The target was a YbaB/EbfC family nucleoid-associated protein from Glycomyces, or possibly one domain of it.

Target sequence: MDFRGTDPEAAIERVAAWRARVDKMAADTRAMSERLEELRCTLGDPNRVVELTVDSGGMLLDLRFSERIRRIPPEEASRIVMETLGEARRRVSEETARVIGETMGEDSRAGQAIADRIRDRLVPAGPEGRR

Starting nanobody, numbered sequentially along the chain: QVQLQQSGGGLVQAGGSLRLSCAASGRTLGIYGMGWFRQAPGKEREFVGGINWFDGSTTYADSVRGRFTISRDDAKATVYLQMNSLKPEDTAVYYCATKLPFFGPPRPEDFDIWGQGTQVTVSS

Here is the predicted structure of the unmutated complex.
């Protein structure tokens, strides 16, 4: 009885190995998602005029002004806020990439694709990306 | 770029006080938070306390809460650690460091630029 195109025991082992890889990917993805959902970046400008907080998606969660805002022309205040927001989003992009690498693995192609998409959303390419 | 220069350590009897200083040159501490860490011989570096440069709010490790106070002098670009009621277990090299802007438990890797370290020795 030698039908050996397939070994049932080896097939069972290959399925178990595949299931282990799927389970690990799911666990790594959950760990990544939990860390990203909790990520907050709080950053101020050099002259302590504004302080702001963004989440992993770059959403502005908080904005605080110091009394120094009262001596700033409105156009300059707007510029300071937008520059600080841009810097915070850039730092979130970098931290997000680090979190993905730590949770999904530095060699994960899925992780790299996720990090690239987040970076593209947070830090638009070129000078026209400043809006 | 920021450089941090520490001063103020030394030898003191238990129950005594010391004030450590951390003076910044270059960009102001206003962009970053500031923290103090300490490292006793044979132990890992541990967080002591931190200050938010924007509004001056402070946080402290449980082991030093109520005994240590962090303050700042904006004109001198200097942060202070006032250490009161010192105990022999406070003996360590103390470091100041600038904080990266992310929330989380304060770990050494969440800090960027470090001072050179200042020895504090508390005798029984």
């Amino acid at each position: 009885m030698d039908f050996r195109g397939t070994d049932p025991e080896a097939a069972i082992e290959r399925v178990a190995a595949w299931r282990a890889r799927v389970d690990k990917m799911a666990a790594d993805t959950r760990a990544m998602s939990e860390r990203l959902e909790e990520l907050r970046c709080t950053l101020g400008d050099p002259n302590r005029v504004v302080e702001l907080t963004v989440d992993s998606g770059g959403m502005l969660l908080d904005l605080r002004f110091s009394e120094r805002i009262r001596r700033i022309p409105p156009e300059e205040a707007s510029r300071i806020v937008m520059e600080t927001l841009g810097e915070a989003r850039r730092r979130v992009s970098e931290e997000t990439a680090r979190v993905i690498g730590e949770t999904m693995g530095e060699d994960s192609r899925a992780g790299q694709a996720i990090a690239d998409r987040i970076r593209d959303r947070l830090v638009p390419a070129g000078p026209e990306g400043r809006r | 770029q920021v450089q941090l220069q520490q001063s103020g350590g030394g030898l003191v009897q238990a129950g005594g006080s010391l004030r450590l200083s951390c003076a910044a040159s270059g960009r102001t501490l206003g962009i970053y938070g500031m923290g103090w860490f300490r490292q006793a011989p044979g132990k890992e570096r541990e967080f002591v306390g931190g200050i938010n440069w924007f509004d001056g709010s402070t946080t402290y490790a449980d082991s030093v809460r109520g005994r240590f106070t962090i303050s700042r002098d904006d004109a001198k670009a200097t942060v202070y650690l006032q250490m009161n009621s010192l105990k022999p277990e406070d003996t360590a090299v103390y470091y100041c460091a600038t904080k990266l802007p992310f929330f989380g438990p304060p770990r050494p890797e969440d800090f960027d630029i470090w001072g050179q370290g200042t020895q504090v020795t508390v005798s029984s």

All structures and changes in binding were computed, and none was confirmed by measurement.

## Candidate 1

With F102→L/F103→L/D112→G in place, the binder was predicted to bind worse. In CDR3, F102 had rested against target L39, C41, R91 and E95, while F103 lay on R40 and T42 and made a backbone hydrogen bond to R40. D112 had no regular partner. The leucines may have offered too little surface, but the candidate could not be placed reliably. The start remained the working design.

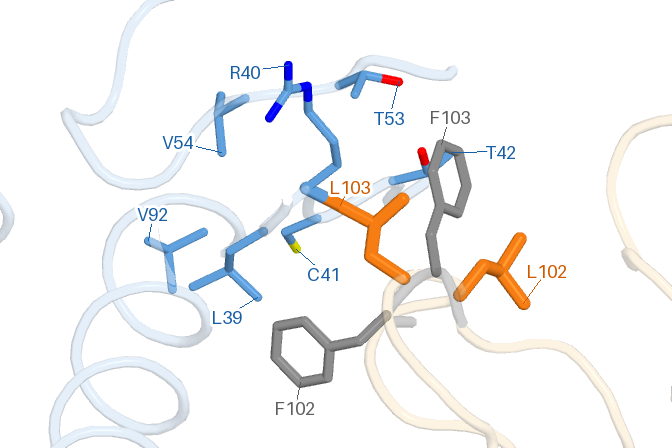
F102→L/F103→L near target L39, R40, C41 and T42, with old side chains gray, new ones orange and target residues blue. Throughout, dashed lines are the polar contacts of just the one model drawn; the discussion ignores those that don't recur across predictions.

## Candidate 2

The F54→W/F102→Y/F103→L form performed worse in prediction than the working design. F54, in CDR2, had covered target R48, V49, V50, E51, R64 and S66. Tryptophan added bulk there and tyrosine added a hydroxyl at 102, so aromatic character alone was apparently not enough, unless L103 was responsible. No dependable pose emerged to separate these possibilities.

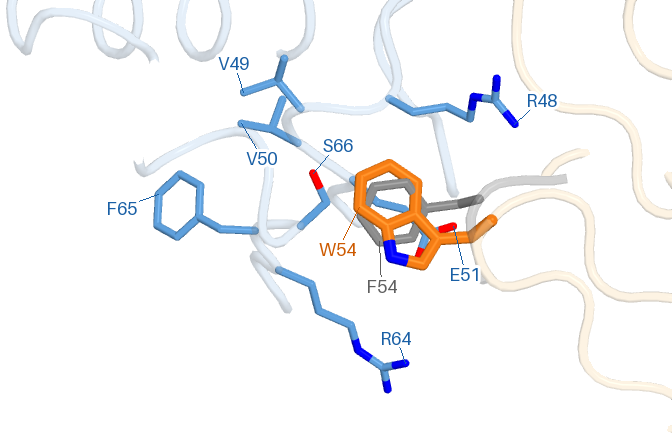
F54→W beside target R48, V50, E51 and R64.

## Candidate 3

F54→S/D55→W seemed, in the model, to hurt binding. Serine removed the broad ring at 54, and tryptophan removed the charge with which D55 had paired with target R64. Either loss could have mattered, though the new arrangement was too uncertain to interpret.

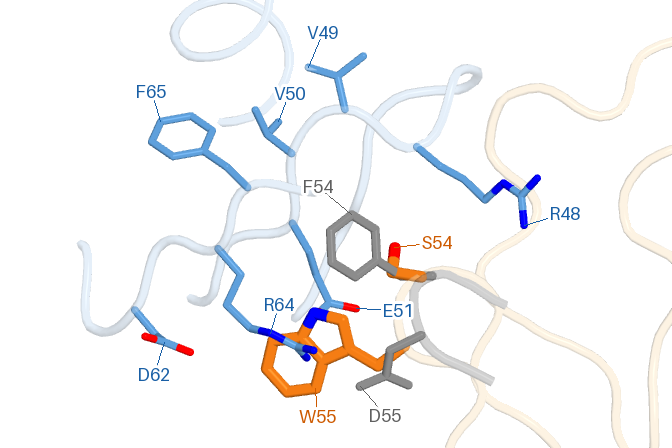
F54→S/D55→W, laid onto the earlier pose, near target R48, E51 and R64.

## Candidate 4

Judged against the working design, the P101→Y/R107→D variant had a looser predicted hold. P101 had touched target C41, L43 and R91 and hydrogen-bonded, backbone to backbone, with T42. Reversing the charge at 107 should have relieved repulsion from target R98, so crowding by tyrosine was the more natural suspect, although no trustworthy pose supported this.

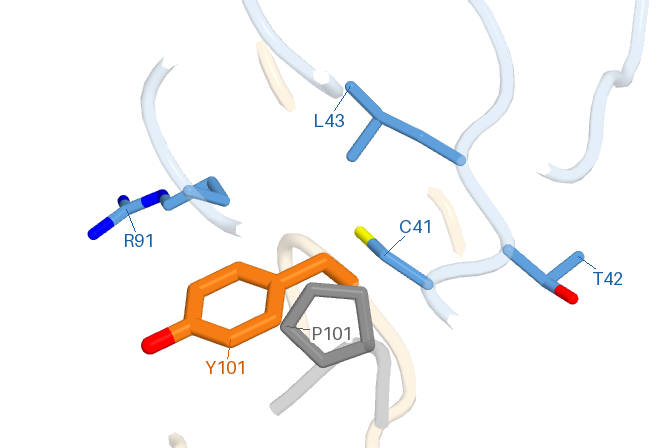
P101→Y among target C41, T42, L43 and R91.

## Candidate 5

For T28→V/G30→H/F102→Q, computed binding was weaker than that of the working design. Neither CDR1 residue had consistently touched the target, whereas glutamine replaced a well-engaged ring with a flexible, polar group. That may have cost nonpolar contact, but the binder's placement was unresolved.

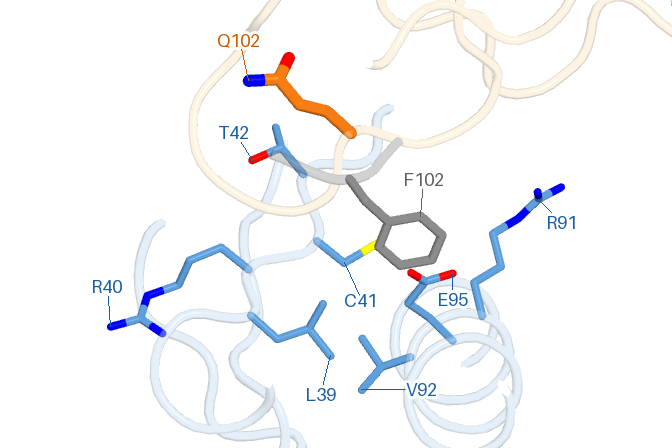
F102→Q near target L39, C41, R91 and E95.

## Candidate 6

L29→S/F103→V/E109→Q made the binder a tighter predicted partner. S29 met target P46, which L29 had not, while binder I31 left P46 and Y32 settled against target L43 and G44. V103 gave up T42 but kept both its side-chain contact and its backbone bond with R40, so a ring was dispensable there. Position 109 stayed out of contact. The gain may have come from CDR1 reseating, though no edit was tested alone. This became the working design.

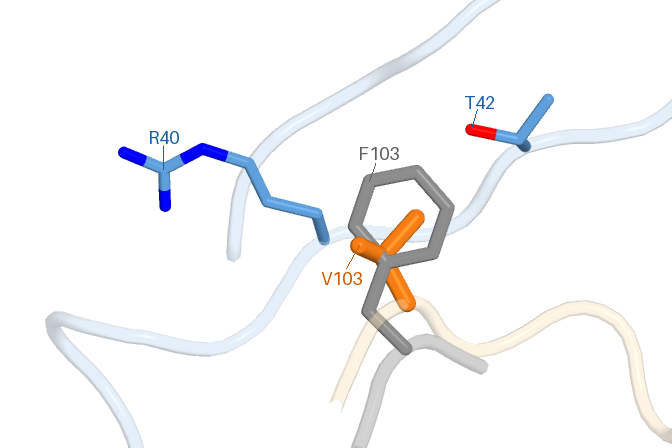
F103→V beside target R40 and T42.

## Candidate 7

With F102→I/V103→I, the binder was expected to bind far worse, and no convincing complex was obtained. The addition at 103, next to target R40, was only one carbon. The larger change put a branched aliphatic group at 102, where a flat ring had plausibly bridged target L39 and C41 to the helix bearing R91 and E95.

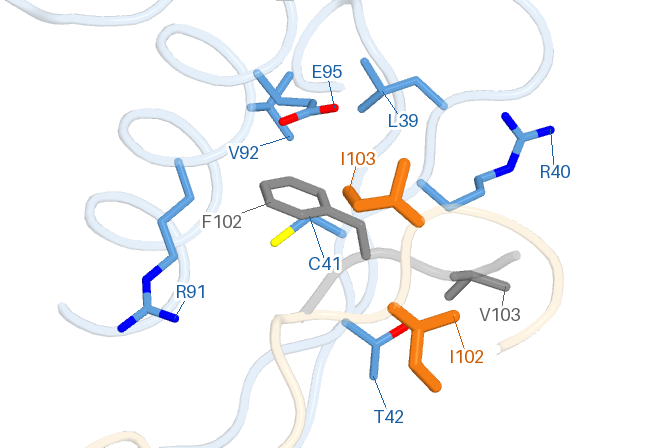
F102→I/V103→I near target L39, R40, C41 and R91.

## Candidate 8

The Y32→F/P101→E form fell far below the working design in predicted binding. Y32, lying against target L43 and G44, lost only its hydroxyl. Glutamate could in principle have paired with target R91, but it also brought charge toward the nonpolar C41 and L43. Without a settled pose, that mismatch remained conjecture.

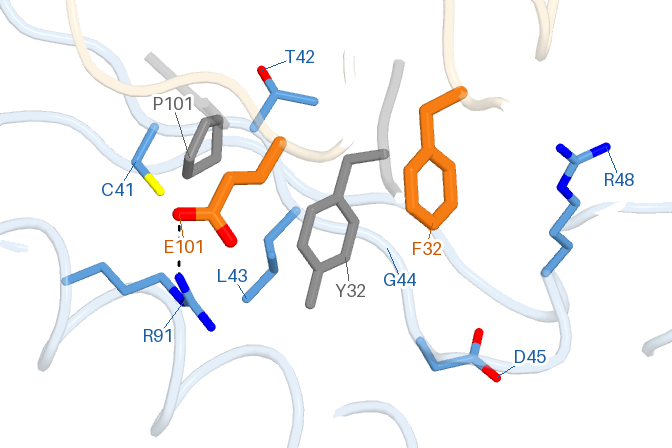
Y32→F/P101→E near target C41, L43, G44 and R91.

## Candidate 9

F102→W/V103→Q appeared to help modelled binding. W102 kept the phenylalanine's partners and also reached target V92. Q103 preserved the contacts with R40 and added a hydrogen bond to T42, whose hydroxyl suits a polar neighbour. Both additions could have contributed, despite binder P101 losing touch with target R91. The pair was carried forward.

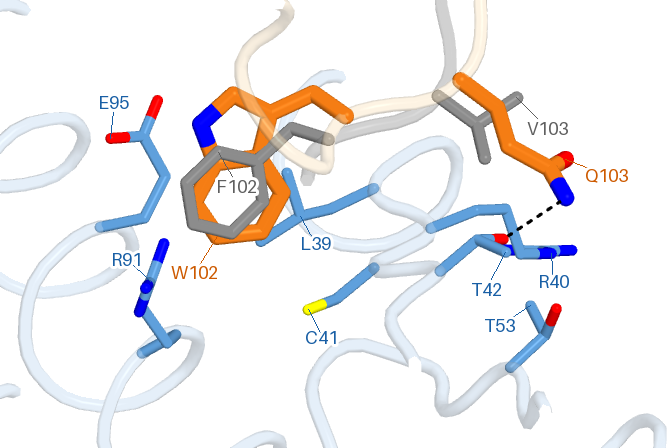
F102→W/V103→Q near target L39, R40, T42 and R91.

## Candidate 10

The computed hold of Y32→H/N52→K/D55→E was looser than the working design's. H32 traded target L43 and G44 for T42, including a hydrogen bond to its backbone. In CDR2, N52 had hydrogen-bonded to target E51, but K52 found no lasting partner. E55 kept the salt bridge to R64 while approaching the like charge of E51. These drawbacks perhaps outweighed new CDR1 contacts with target G44, E87 and R91.

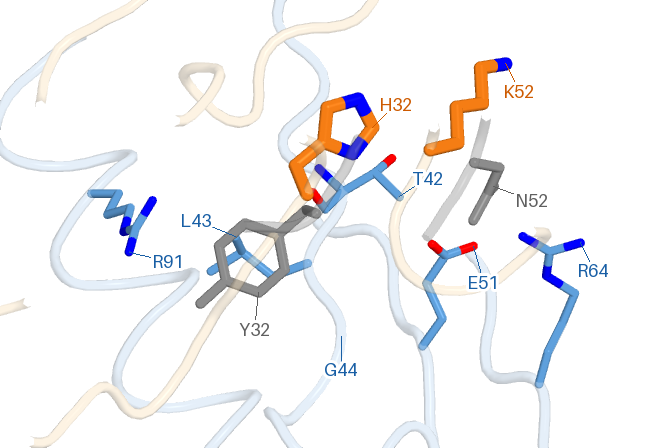
Y32→H/N52→K near target T42, L43, G44 and E51.

## Candidate 11

For N52→R/P101→G/W102→F, predicted binding was stronger than that of the working design, and the pose shifted. R52 formed a salt bridge with target E51, albeit close to the positive R64. G101 shed proline's side-chain contacts yet kept the backbone bond to T42, and F102 retained all of tryptophan's partners, including V92.

In CDR1, T28 met target P46, and the backbones of G30 and I31 bonded to R91 and G44 respectively. Binder Y32 left L43 and G44, and D55 lost its salt bridge to R64. Glycine may have allowed this reseating, but its share could not be separated from the new charge pair. All three edits entered the working design.

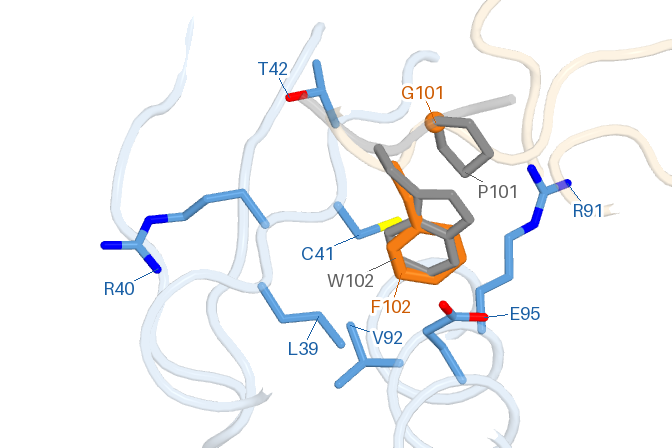
P101→G/W102→F near target C41, T42, R91 and V92.

## Candidate 12

K99→I/L100→K left the binder an essentially unchanged partner in prediction. Position 99 only grazed target R91 with either side chain. K100 lost leucine's close fit against R91 and approached the like-charged R98, but its backbone still bonded to R91, suggesting that the main chain mattered more here. The edits were not retained.

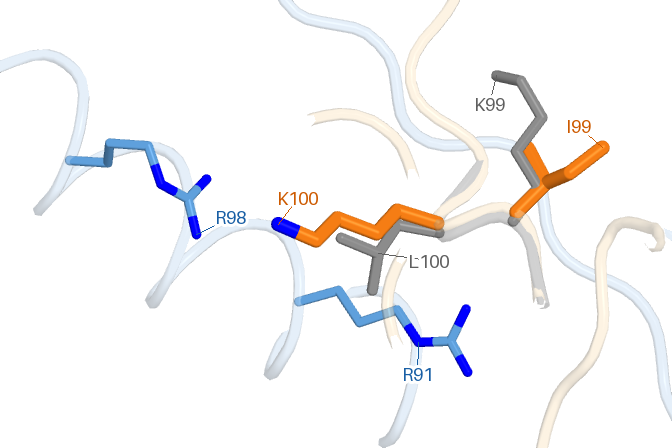
K99→I/L100→K beside target R91 and R98.

## Candidate 13

With S29→Q/R52→K/F102→D, the binder was predicted to bind far worse. Q29 reached target E87, which serine had only brushed, and K52 maintained the salt bridge to E51. D102, however, lost all of the ring's contacts, and the neighbouring G101 lost its bond to target T42. A short acid probably suited neither the nonpolar L39, C41 and V92 nor the acidic E95.

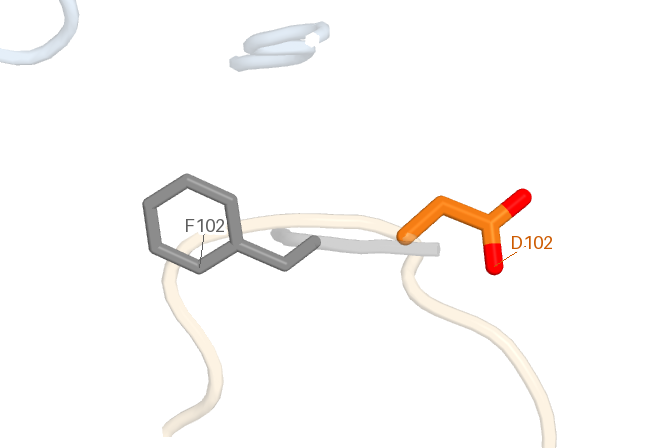
F102→D, with the old binder laid onto the new pose and no target residues drawn.

## Candidate 14

The F102→L/Q103→L form performed far worse than the working design in the model. Q103 had rested on target R40, and F102 between the target's strand and helix. Leucine was hydrophobic but may have been the wrong shape to span that site. As in the first candidate, the paired leucines yielded no clear pose, leaving their separate effects unknown.

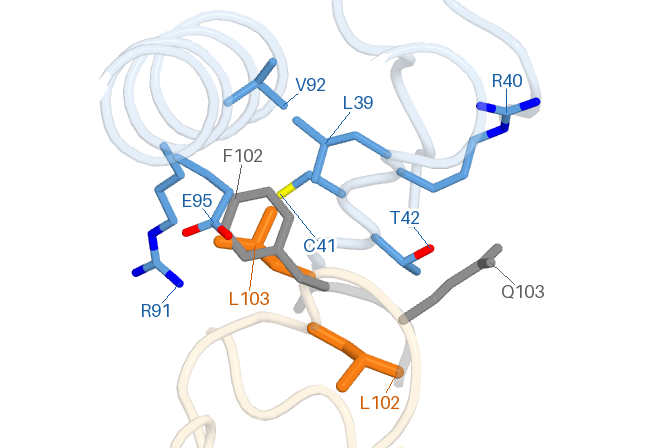
F102→L/Q103→L near target L39, R40, C41 and V92.

## Candidate 15

S29→I/F54→Y/Q103→Y was computed to hurt binding greatly. I29 made no sustained contact, while Y103 stayed on target R40 and formed a backbone bond to it. Y54 kept only R64, losing R48, V50, E51, F65 and S66, and binder L100 no longer lay against target R91. The added hydroxyl at 54 may have dislodged a closely fitted ring.

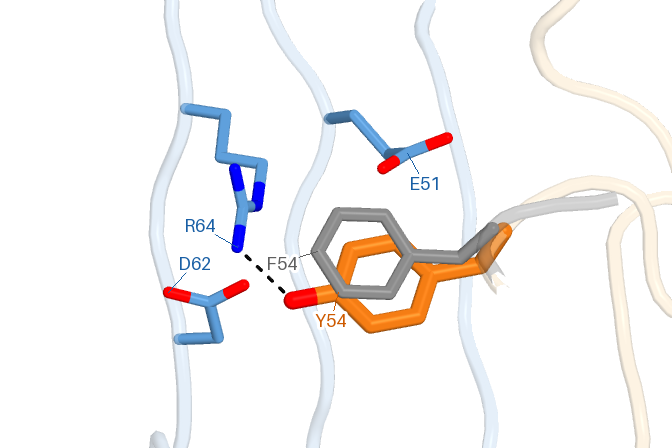
F54→Y, with the old binder laid onto the new pose, near target E51, D62 and R64.

## What the predictions favored

Candidate 11 was the best overall, differing from the start by L29→S/N52→R/P101→G/F103→Q/E109→Q. Its predicted binding was far better, although the modelled interface was only moderately certain.

Final sequence: QVQLQQSGGGLVQAGGSLRLSCAASGRTSGIYGMGWFRQAPGKEREFVGGIRWFDGSTTYADSVRGRFTISRDDAKATVYLQMNSLKPEDTAVYYCATKLGFQGPPRPQDFDIWGQGTQVTVSS

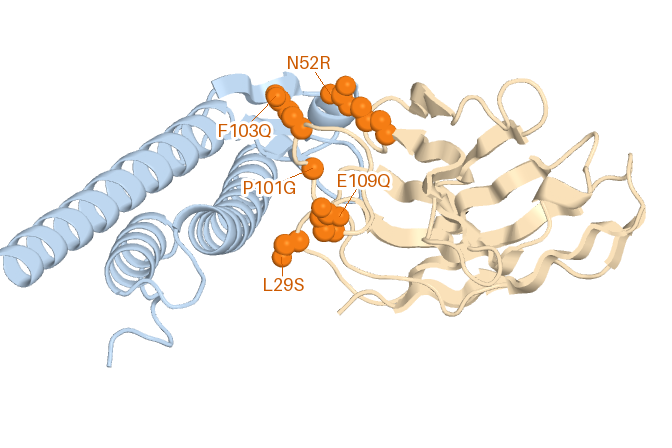
The final complex, with the target pale blue, the binder pale orange and side chains that differ from the start as orange spheres.

The predictions favored two aromatic anchors on the binder: phenylalanine or tryptophan at 102, against target L39, C41, R91, V92 and E95, and phenylalanine at 54, across the patch around target R48, V50, E51 and R64. Backbone hydrogen bonds ran from binder 101 to target T42, from 31 to G44, and from 30 and 100 to R91. Position 101 suited glycine or proline, and 29 suited serine. R52 complemented target E51, and framework D74 paired with target R48 and R68. Position 103 accepted valine or glutamine beside target R40.

The predictions argued against aliphatic or polar residues, including tyrosine, at 102, against tryptophan, serine or tyrosine at 54, and against tyrosine or glutamate at 101. Because every candidate combined edits, these preferences remained inferences.